Engineer: The target is a response regulator from Rhizobium leguminosarum.

Target sequence: MTLSTPPLEGTVVVVQDEPGVARRLELALSQAGAAVFTTRTSQETASLMRRLQPRIVVMDSGVDPVGAVAIWAEARPDWPCSVIHYVGEGVEPVLGRKVPRTEPASTVVETVGEIVLNE

Starting minibinder: MDEELEELEEMLEEQMDGLFEVIEEVREASGKEYKEKIAELRRMVDEEQALKRRYRELKRAREQ

The predicted pose of the binder on its target:
Amino acid sequence: MTLSTPPLEGTVVVVQDEPGVARRLELALSQAGAAVFTTRTSQETASLMRRLQPRIVVMDSGVDPVGAVAIWAEARPDWPCSVIHYVGEGVEPVLGRKVPRTEPASTVVETVGEIVLNE
Amino acid sequence: MDEELEELEEMLEEQMDGLFEVIEEVREASGKEYKEKIAELRRMVDEEQALKRRYRELKRAREQ
Repeated sequence: MTLSTPPLEGTVVVVQDEPGVARRLELALSQAGAAVFTTRTSQETASLMRRLQPRIVVMDSGVDPVGAVAIWAEARPDWPCSVIHYVGEGVEPVLGRKVPRTEPASTVVETVGEIVLNE
Repeated sequence: MDEELEELEEMLEEQMDGLFEVIEEVREASGKEYKEKIAELRRMVDEEQALKRRYRELKRAREQ
């Protein structure tokens, strides 16, 4: 009997961040089984929201925190979409979960898992 | 049941339009006005989240 680990298989994640951070997040999330799409701009992310039905959006919303609400609002209402802010200490999100940028990518992976399991 | 889903879809669409309007107002606001608009946005987001959860619950129930 083999117990399956709780992989993120079947979970579509969009990551909006600068290329280096996005690559680290993509690697960690993909190793956990997620299908990851990366973007550099809110415009690209909004386009993906309309074309995909991502379960999770991970974004650096530090310079435009209300922009995360705009991205979230693009999601189809019949598919759950949660936002994880990967941001500095002083950012106060309007919606979603916060993971400080001082935390490693594995913390983001754990947060995705908690959301998918419990929401 | 179908009538309730249609009503929720209409409410979600109207709330969405309102959310985008307030988002733009936040981006243009400063000082006291900014704080007031952020508080308004938080309330609207909470309501939209509740409506979306109910919509998904009803859709799932009908598909089962």

Analyst: All structures and outcomes here are computed predictions, plausible but unconfirmed by measurement.

Engineer: What happens on changing the binder's tyrosine 55 to leucine and arginine 56 to lysine?

Analyst: The variant ranks far lower than the start, which remains the reference. Originally, Tyr55 rests on the target's Pro77 and Asp78, and Arg56 on its Asp78, Trp79 and Pro80. The variant has no reliable pose; the smaller side chains may cover this loop poorly.

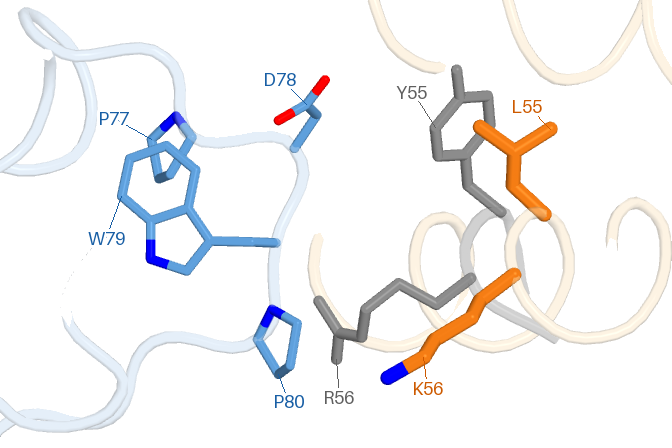
Tyrosine 55 to leucine and arginine 56 to lysine, with old side chains gray, new ones orange and target Pro77 through Pro80 blue. These views use one predicted model apiece and draw its polar contacts as dashes; the text follows the consensus of the predictions, so the two can differ.

Engineer: And isoleucine 23 to arginine with leucine 41 to arginine?

Analyst: These are expected to reduce affinity sharply. Both original residues lie against the target's Val66 and Val69. The variant cannot be placed with confidence, probably because this nonpolar surface accommodates long, charged side chains badly.

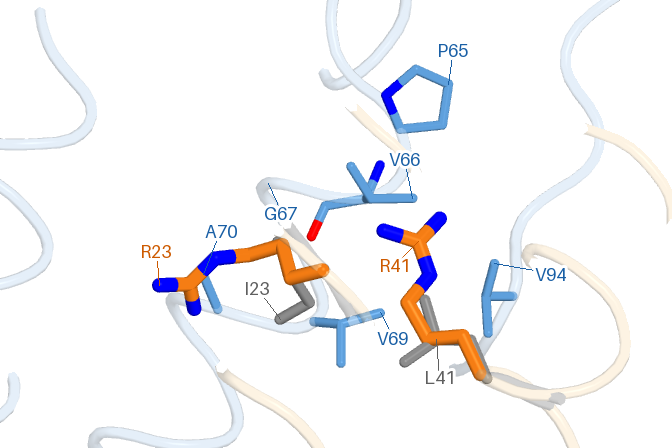
Isoleucine 23 to arginine and leucine 41 to arginine, overlaid on the earlier pose near target Val66, Val69 and Val94.

Engineer: What about glutamine 49 to aspartate and lysine 52 to arginine?

Analyst: This variant ranks higher and becomes the reference. Binder position 49 still touches target Trp72. Arg52 keeps lysine's packing on the target's Trp72 and Pro77 and adds hydrogen bonds to its backbone at Trp72, Ala73 and Ala75. Arginine's branched tip can reach several carbonyls at once, a likely explanation, though the replacements are not separated.

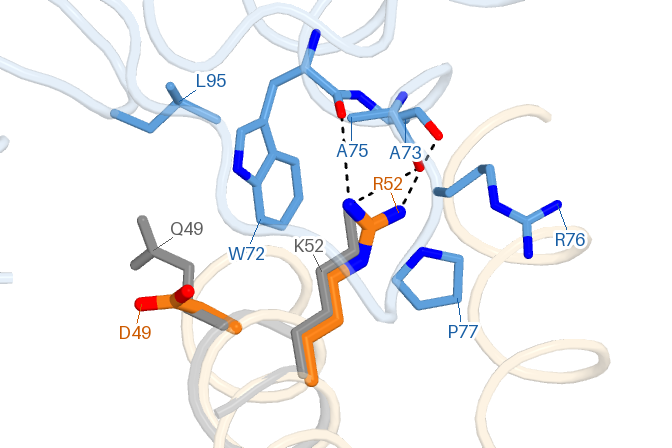
Glutamine 49 to aspartate and lysine 52 to arginine beside target Trp72, Ala73, Ala75 and Pro77.

Engineer: How do arginine 42 to phenylalanine and valine 45 to methionine fare?

Analyst: A much weaker binder is expected. In the reference, Arg42 hydrogen-bonds to the backbone of target Pro93, and Val45 sits against target Val69, Trp72 and Leu95. No dependable pose emerges. Phenylalanine cannot make that bond, and methionine may crowd the site.

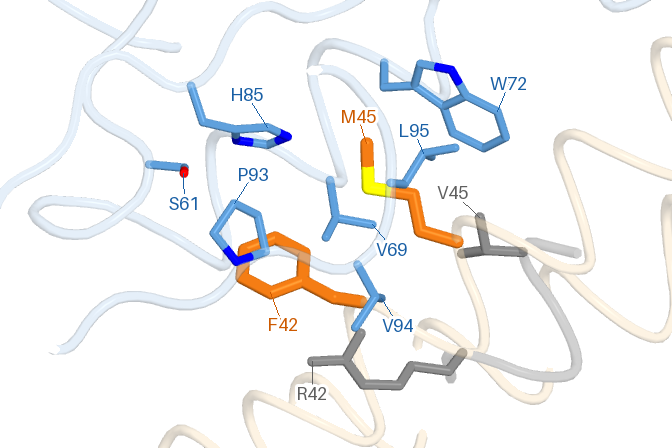
Arginine 42 to phenylalanine and valine 45 to methionine near target Trp72, Pro93 and Leu95.

Engineer: And alanine 39 to lysine with tyrosine 55 to phenylalanine?

Analyst: The ranking is essentially unchanged, so neither is kept. Binder position 39 makes no lasting contact either way. Phe55 covers target Pro77 and Asp78 as tyrosine does, suggesting the hydroxyl contributes little.

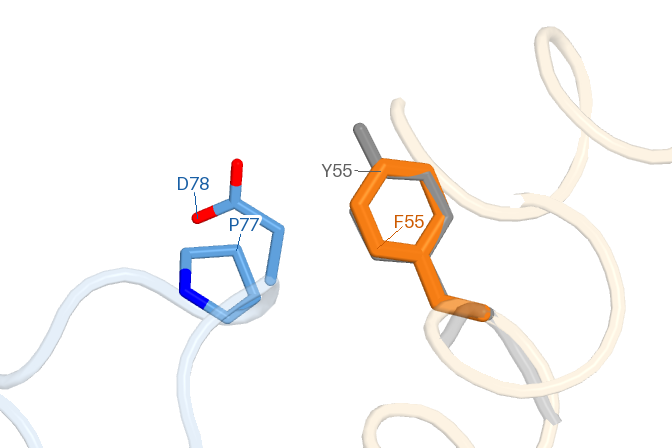
Tyrosine 55 to phenylalanine beside target Pro77 and Asp78.

Engineer: What follows from aspartate 49 to proline and arginine 52 to glutamine?

Analyst: That variant ranks far lower. Both original residues touch target Trp72, and the new placement is uncertain. Proline may distort the binder's second helix, while glutamine probably cannot reproduce arginine's backbone bonds.

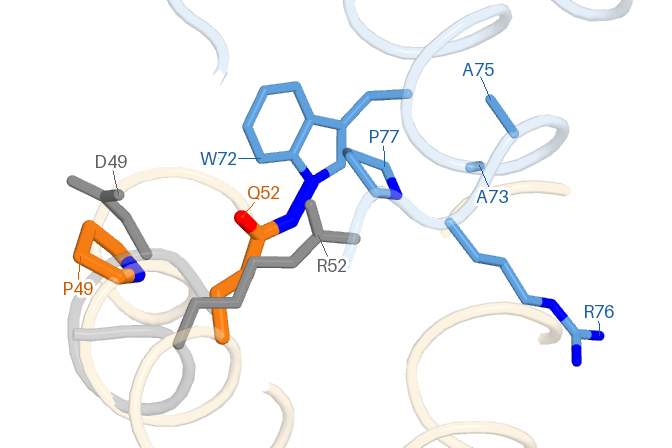
Aspartate 49 to proline and arginine 52 to glutamine near target Trp72, Ala75 and Pro77.

Engineer: Consider isoleucine 23 to alanine, arginine 27 to lysine, glutamate 48 to asparagine and arginine 54 to lysine.

Analyst: Together they are expected to enhance affinity, and all enter the reference. Ala23 touches target Val66 and Val69, where isoleucine touches Val69 and Ala70. Asn48 hydrogen-bonds to target Trp72, which glutamate only packs against. Lys27 keeps contact with target Val66 but loses the salt bridge to Asp64, and binder position 54 stays off the interface. A closer helix fit or the new bond may help, but neither is isolated.

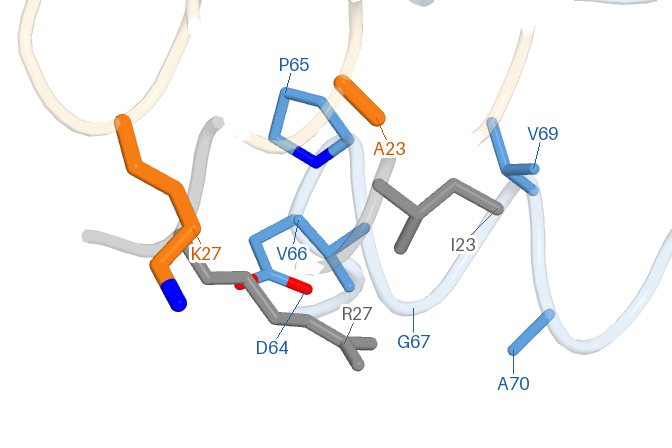
Isoleucine 23 to alanine and arginine 27 to lysine beside target Asp64, Val66 and Val69.

Engineer: What about leucine 41 to glutamine and arginine 56 to alanine?

Analyst: This ranks well below the reference. Gln41 retains target Val94 but loses Val69. Ala56 gives up arginine's backbone bond to target Pro77 and its packing along Asp78 through Pro80. Either loss could contribute to the large drop.

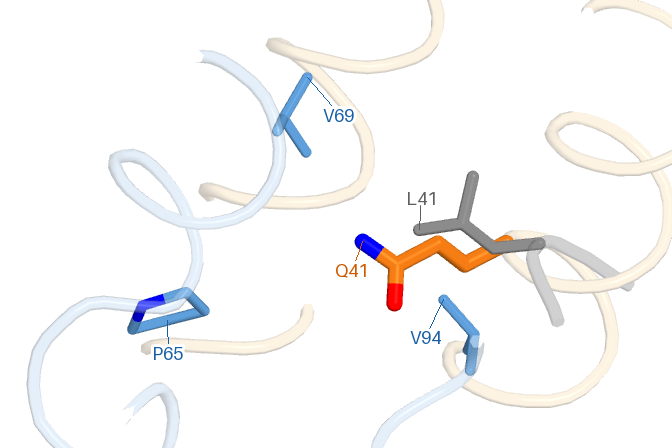
Leucine 41 to glutamine near target Val69 and Val94.

Engineer: And phenylalanine 20 to tyrosine, alanine 23 to isoleucine, lysine 27 to glycine and arginine 52 to phenylalanine?

Analyst: They are expected to reduce affinity greatly. The pose shifts: Tyr20 loses target Val69 and Ala70, while Ile23 and Gly27 lose target Val66. Phe52 lies against the target's Arg76, Pro77 and Pro80 without arginine's hydrogen bonds. No single replacement can be blamed.

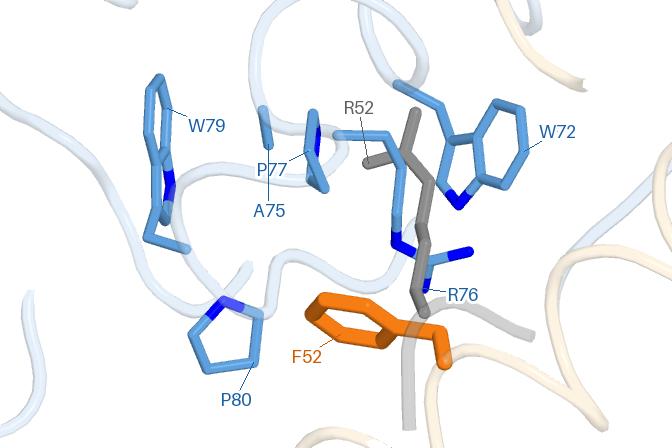
Arginine 52 to phenylalanine among target Trp72, Arg76, Pro77 and Pro80.

Engineer: How about methionine 16 to leucine, isoleucine 38 to tyrosine, arginine 42 to serine and arginine 56 to tyrosine?

Analyst: The variant ranks lower. Tyr38 trades target Val94 for Val91 and hydrogen bonds to Ser61, and position 42's backbone bond moves from target Gly96 to Glu92. Leu16 loses target Trp72, and Tyr56 only rests on target Pro77. The new contacts apparently fail to offset the losses.

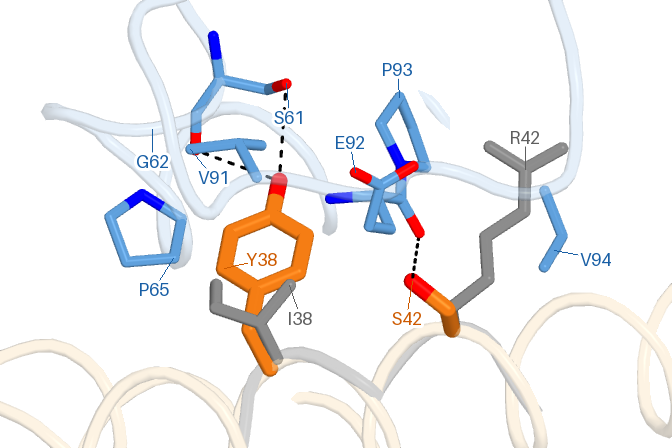
Isoleucine 38 to tyrosine and arginine 42 to serine near target Ser61, Glu92 and Val94, with the old binder overlaid on the new pose.

Engineer: What do tyrosine 34 to arginine and isoleucine 38 to threonine do?

Analyst: This is expected to be a stronger binder and becomes the reference. Arg34 grazes target Val63 and Pro65, where tyrosine has no stable contact, and Thr38 only brushes target Val94, which isoleucine packs against. These faint contacts do not explain the gain. It may be indirect: binder Glu24 now meets target Val66, Val45 regains target Trp72, and Arg42 bonds to the backbone of target Val94.

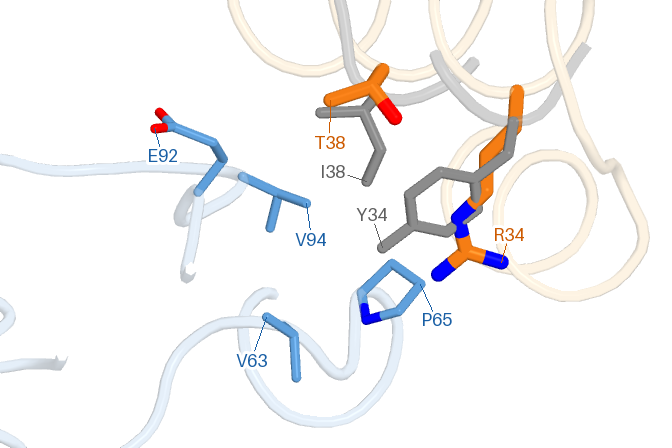
Tyrosine 34 to arginine and isoleucine 38 to threonine near target Val63, Pro65 and Val94.

Engineer: And valine 26 to alanine with arginine 56 to histidine?

Analyst: That pair ranks much lower. Ala26 still touches target Pro65. His56 reaches the target's Pro77 and Asp78 but loses Trp79, Pro80 and the backbone bond, so its shorter reach is the likelier cause.

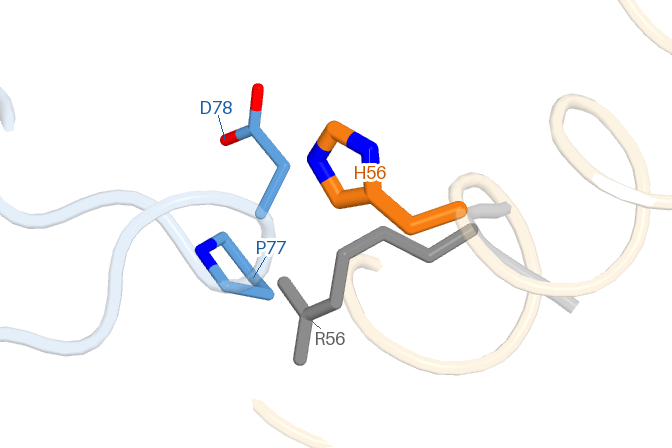
Arginine 56 to histidine beside target Pro77 and Asp78, with the old binder overlaid on the new pose.

Engineer: What about arginine 52 to leucine and lysine 59 to glutamate?

Analyst: Affinity is expected to fall steeply. The pose is unresolved, but leucine cannot make Arg52's bonds to the target backbone. Glutamate may also repel target Asp78, with which binder Lys59 forms a salt bridge.

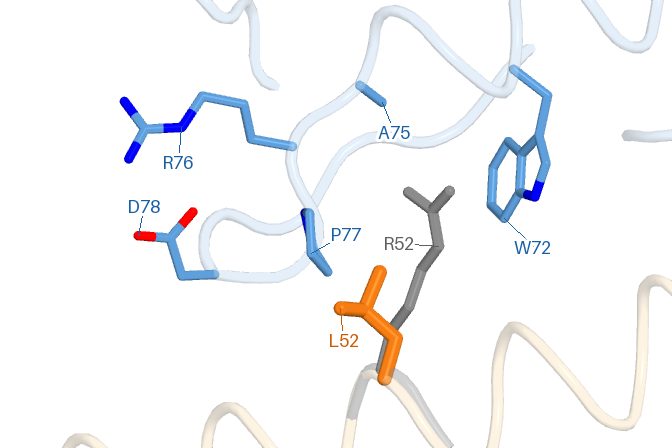
Arginine 52 to leucine, overlaid on the earlier pose near target Trp72, Ala75 and Pro77.

Engineer: Consider leucine 19 to phenylalanine, arginine 52 to asparagine, arginine 53 to tyrosine and arginine 56 to glutamine.

Analyst: The combination ranks far lower. In the reference, Leu19 touches target Val69, Arg53 skims target Glu119, and Arg52 and Arg56 bond to the target backbone. No trustworthy pose remains, plausibly because shorter amides cannot substitute for those last two arginines.

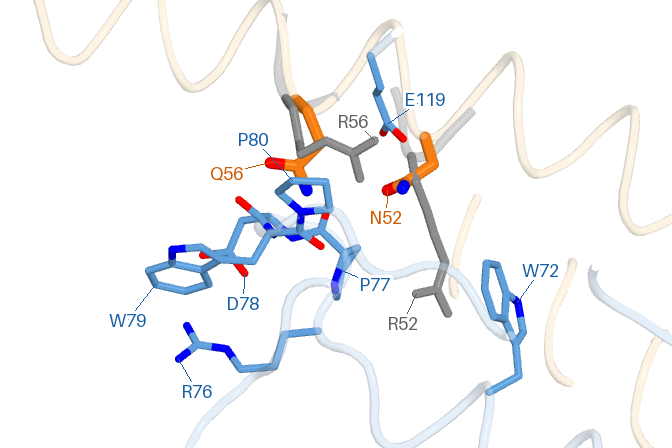
Arginine 52 to asparagine and arginine 56 to glutamine, overlaid on the earlier pose near target Trp72 and Pro77 through Pro80.

Engineer: And phenylalanine 20 to alanine, leucine 41 to glutamine, valine 45 to leucine and aspartate 49 to asparagine?

Analyst: This is expected to be a far weaker binder. The original residues cover a patch including target Val69, Ala70, Trp72 and Val94. The variant's position is uncertain; removing a ring and making a leucine site polar probably erodes the hydrophobic interface.

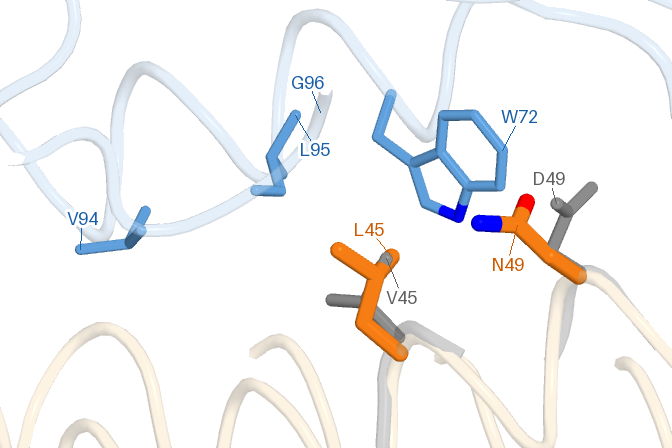
Valine 45 to leucine and aspartate 49 to asparagine, overlaid on the earlier pose near target Trp72 and Leu95.

Engineer: How do glutamate 24 to tryptophan and arginine 52 to glutamine fare?

Analyst: They rank much lower. Trp24 touches target Val66, as glutamate does. Gln52 keeps target Pro77 but loses the Trp72 packing and the backbone bonds, again suggesting that arginine matters here.

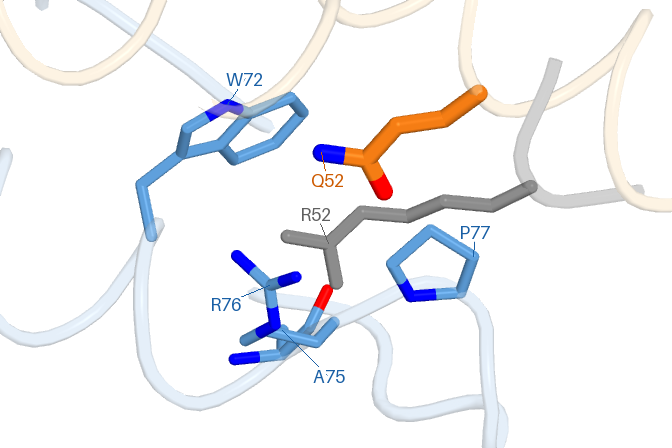
Arginine 52 to glutamine beside target Trp72, Ala75 and Pro77.

Engineer: What about arginine 53 to glutamate and arginine 56 to lysine?

Analyst: A large reduction in affinity is expected. With no convincing pose, the cause is unclear. Glutamate may repel target Glu119, which Arg53 skims. Lysine keeps Arg56's charge but lacks the flat, branched tip that seems to suit the target loop.

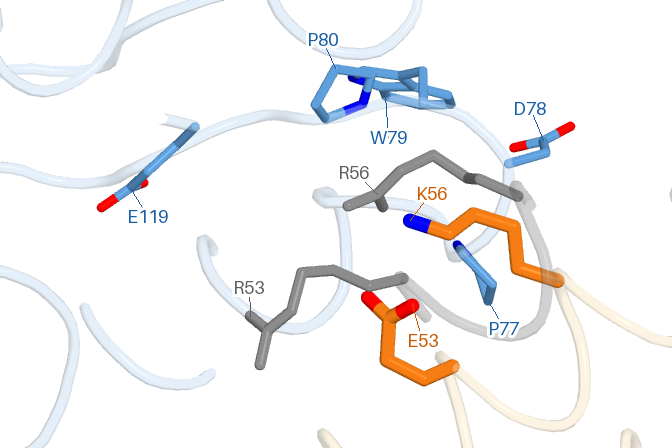
Arginine 53 to glutamate and arginine 56 to lysine near target Pro77 through Pro80 and Glu119.

Engineer: And alanine 23 to arginine with arginine 53 to lysine?

Analyst: This variant ranks far lower. Arg23 gains a backbone bond to target Val66 but loses Pro65, and Lys53 no longer reaches target Glu119. Binder Glu24 and Val26 also lose or change partners, suggesting that arginine's bulk unsettles the fit.

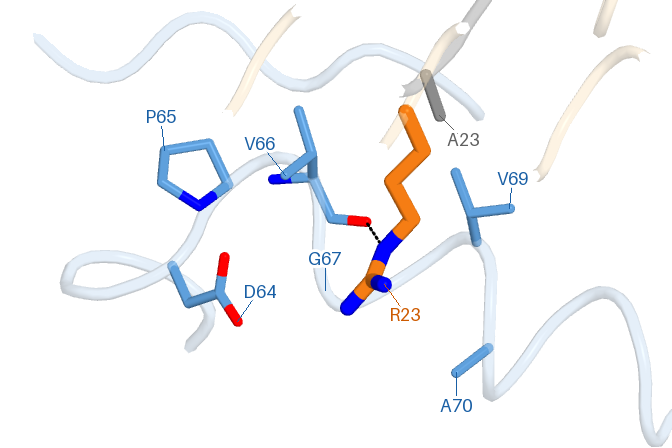
Alanine 23 to arginine beside target Pro65, Val66 and Val69.

Engineer: Which design ranks highest overall?

Analyst: The reference carrying Ala23, Lys27, Arg34, Thr38, Asn48, Asp49, Arg52 and Lys54. It ranks far higher than the start, and its interface is predicted with confidence.

Final sequence: MDEELEELEEMLEEQMDGLFEVAEEVKEASGKERKEKTAELRRMVDENDALRRKYRELKRAREQ

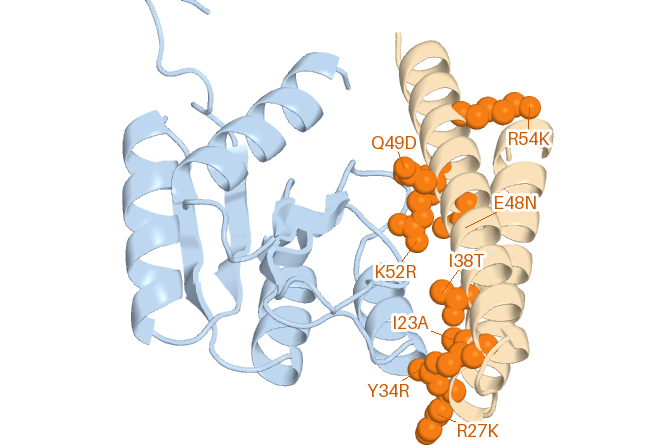
The final complex, with the target pale blue, the binder pale orange and side chains differing from the start as orange spheres.

Engineer: What does this target want from a binder?

Analyst: The predictions favor a nonpolar center flanked by arginines that bond to the target backbone. Binder Arg52 engages target Trp72 and Ala75, Arg56 target Pro77, and Arg42 target Pro93, Val94 and Gly96. Every variant removing one ranks lower, though always alongside other replacements.

The binder's Met16, Leu19, Phe20, Leu41 and Val45 cover the target's hydrophobic surface around Val69, Trp72 and Val94. Also favored are a small residue at binder position 23, a hydrogen-bonding partner for target Trp72 at 48, an aromatic ring at 55 and a positive charge at 59 facing target Asp78. The predictions argue against arginine at 23, polar residues at 41, proline within the second helix, and lysine as a stand-in for arginine at 52 or 56.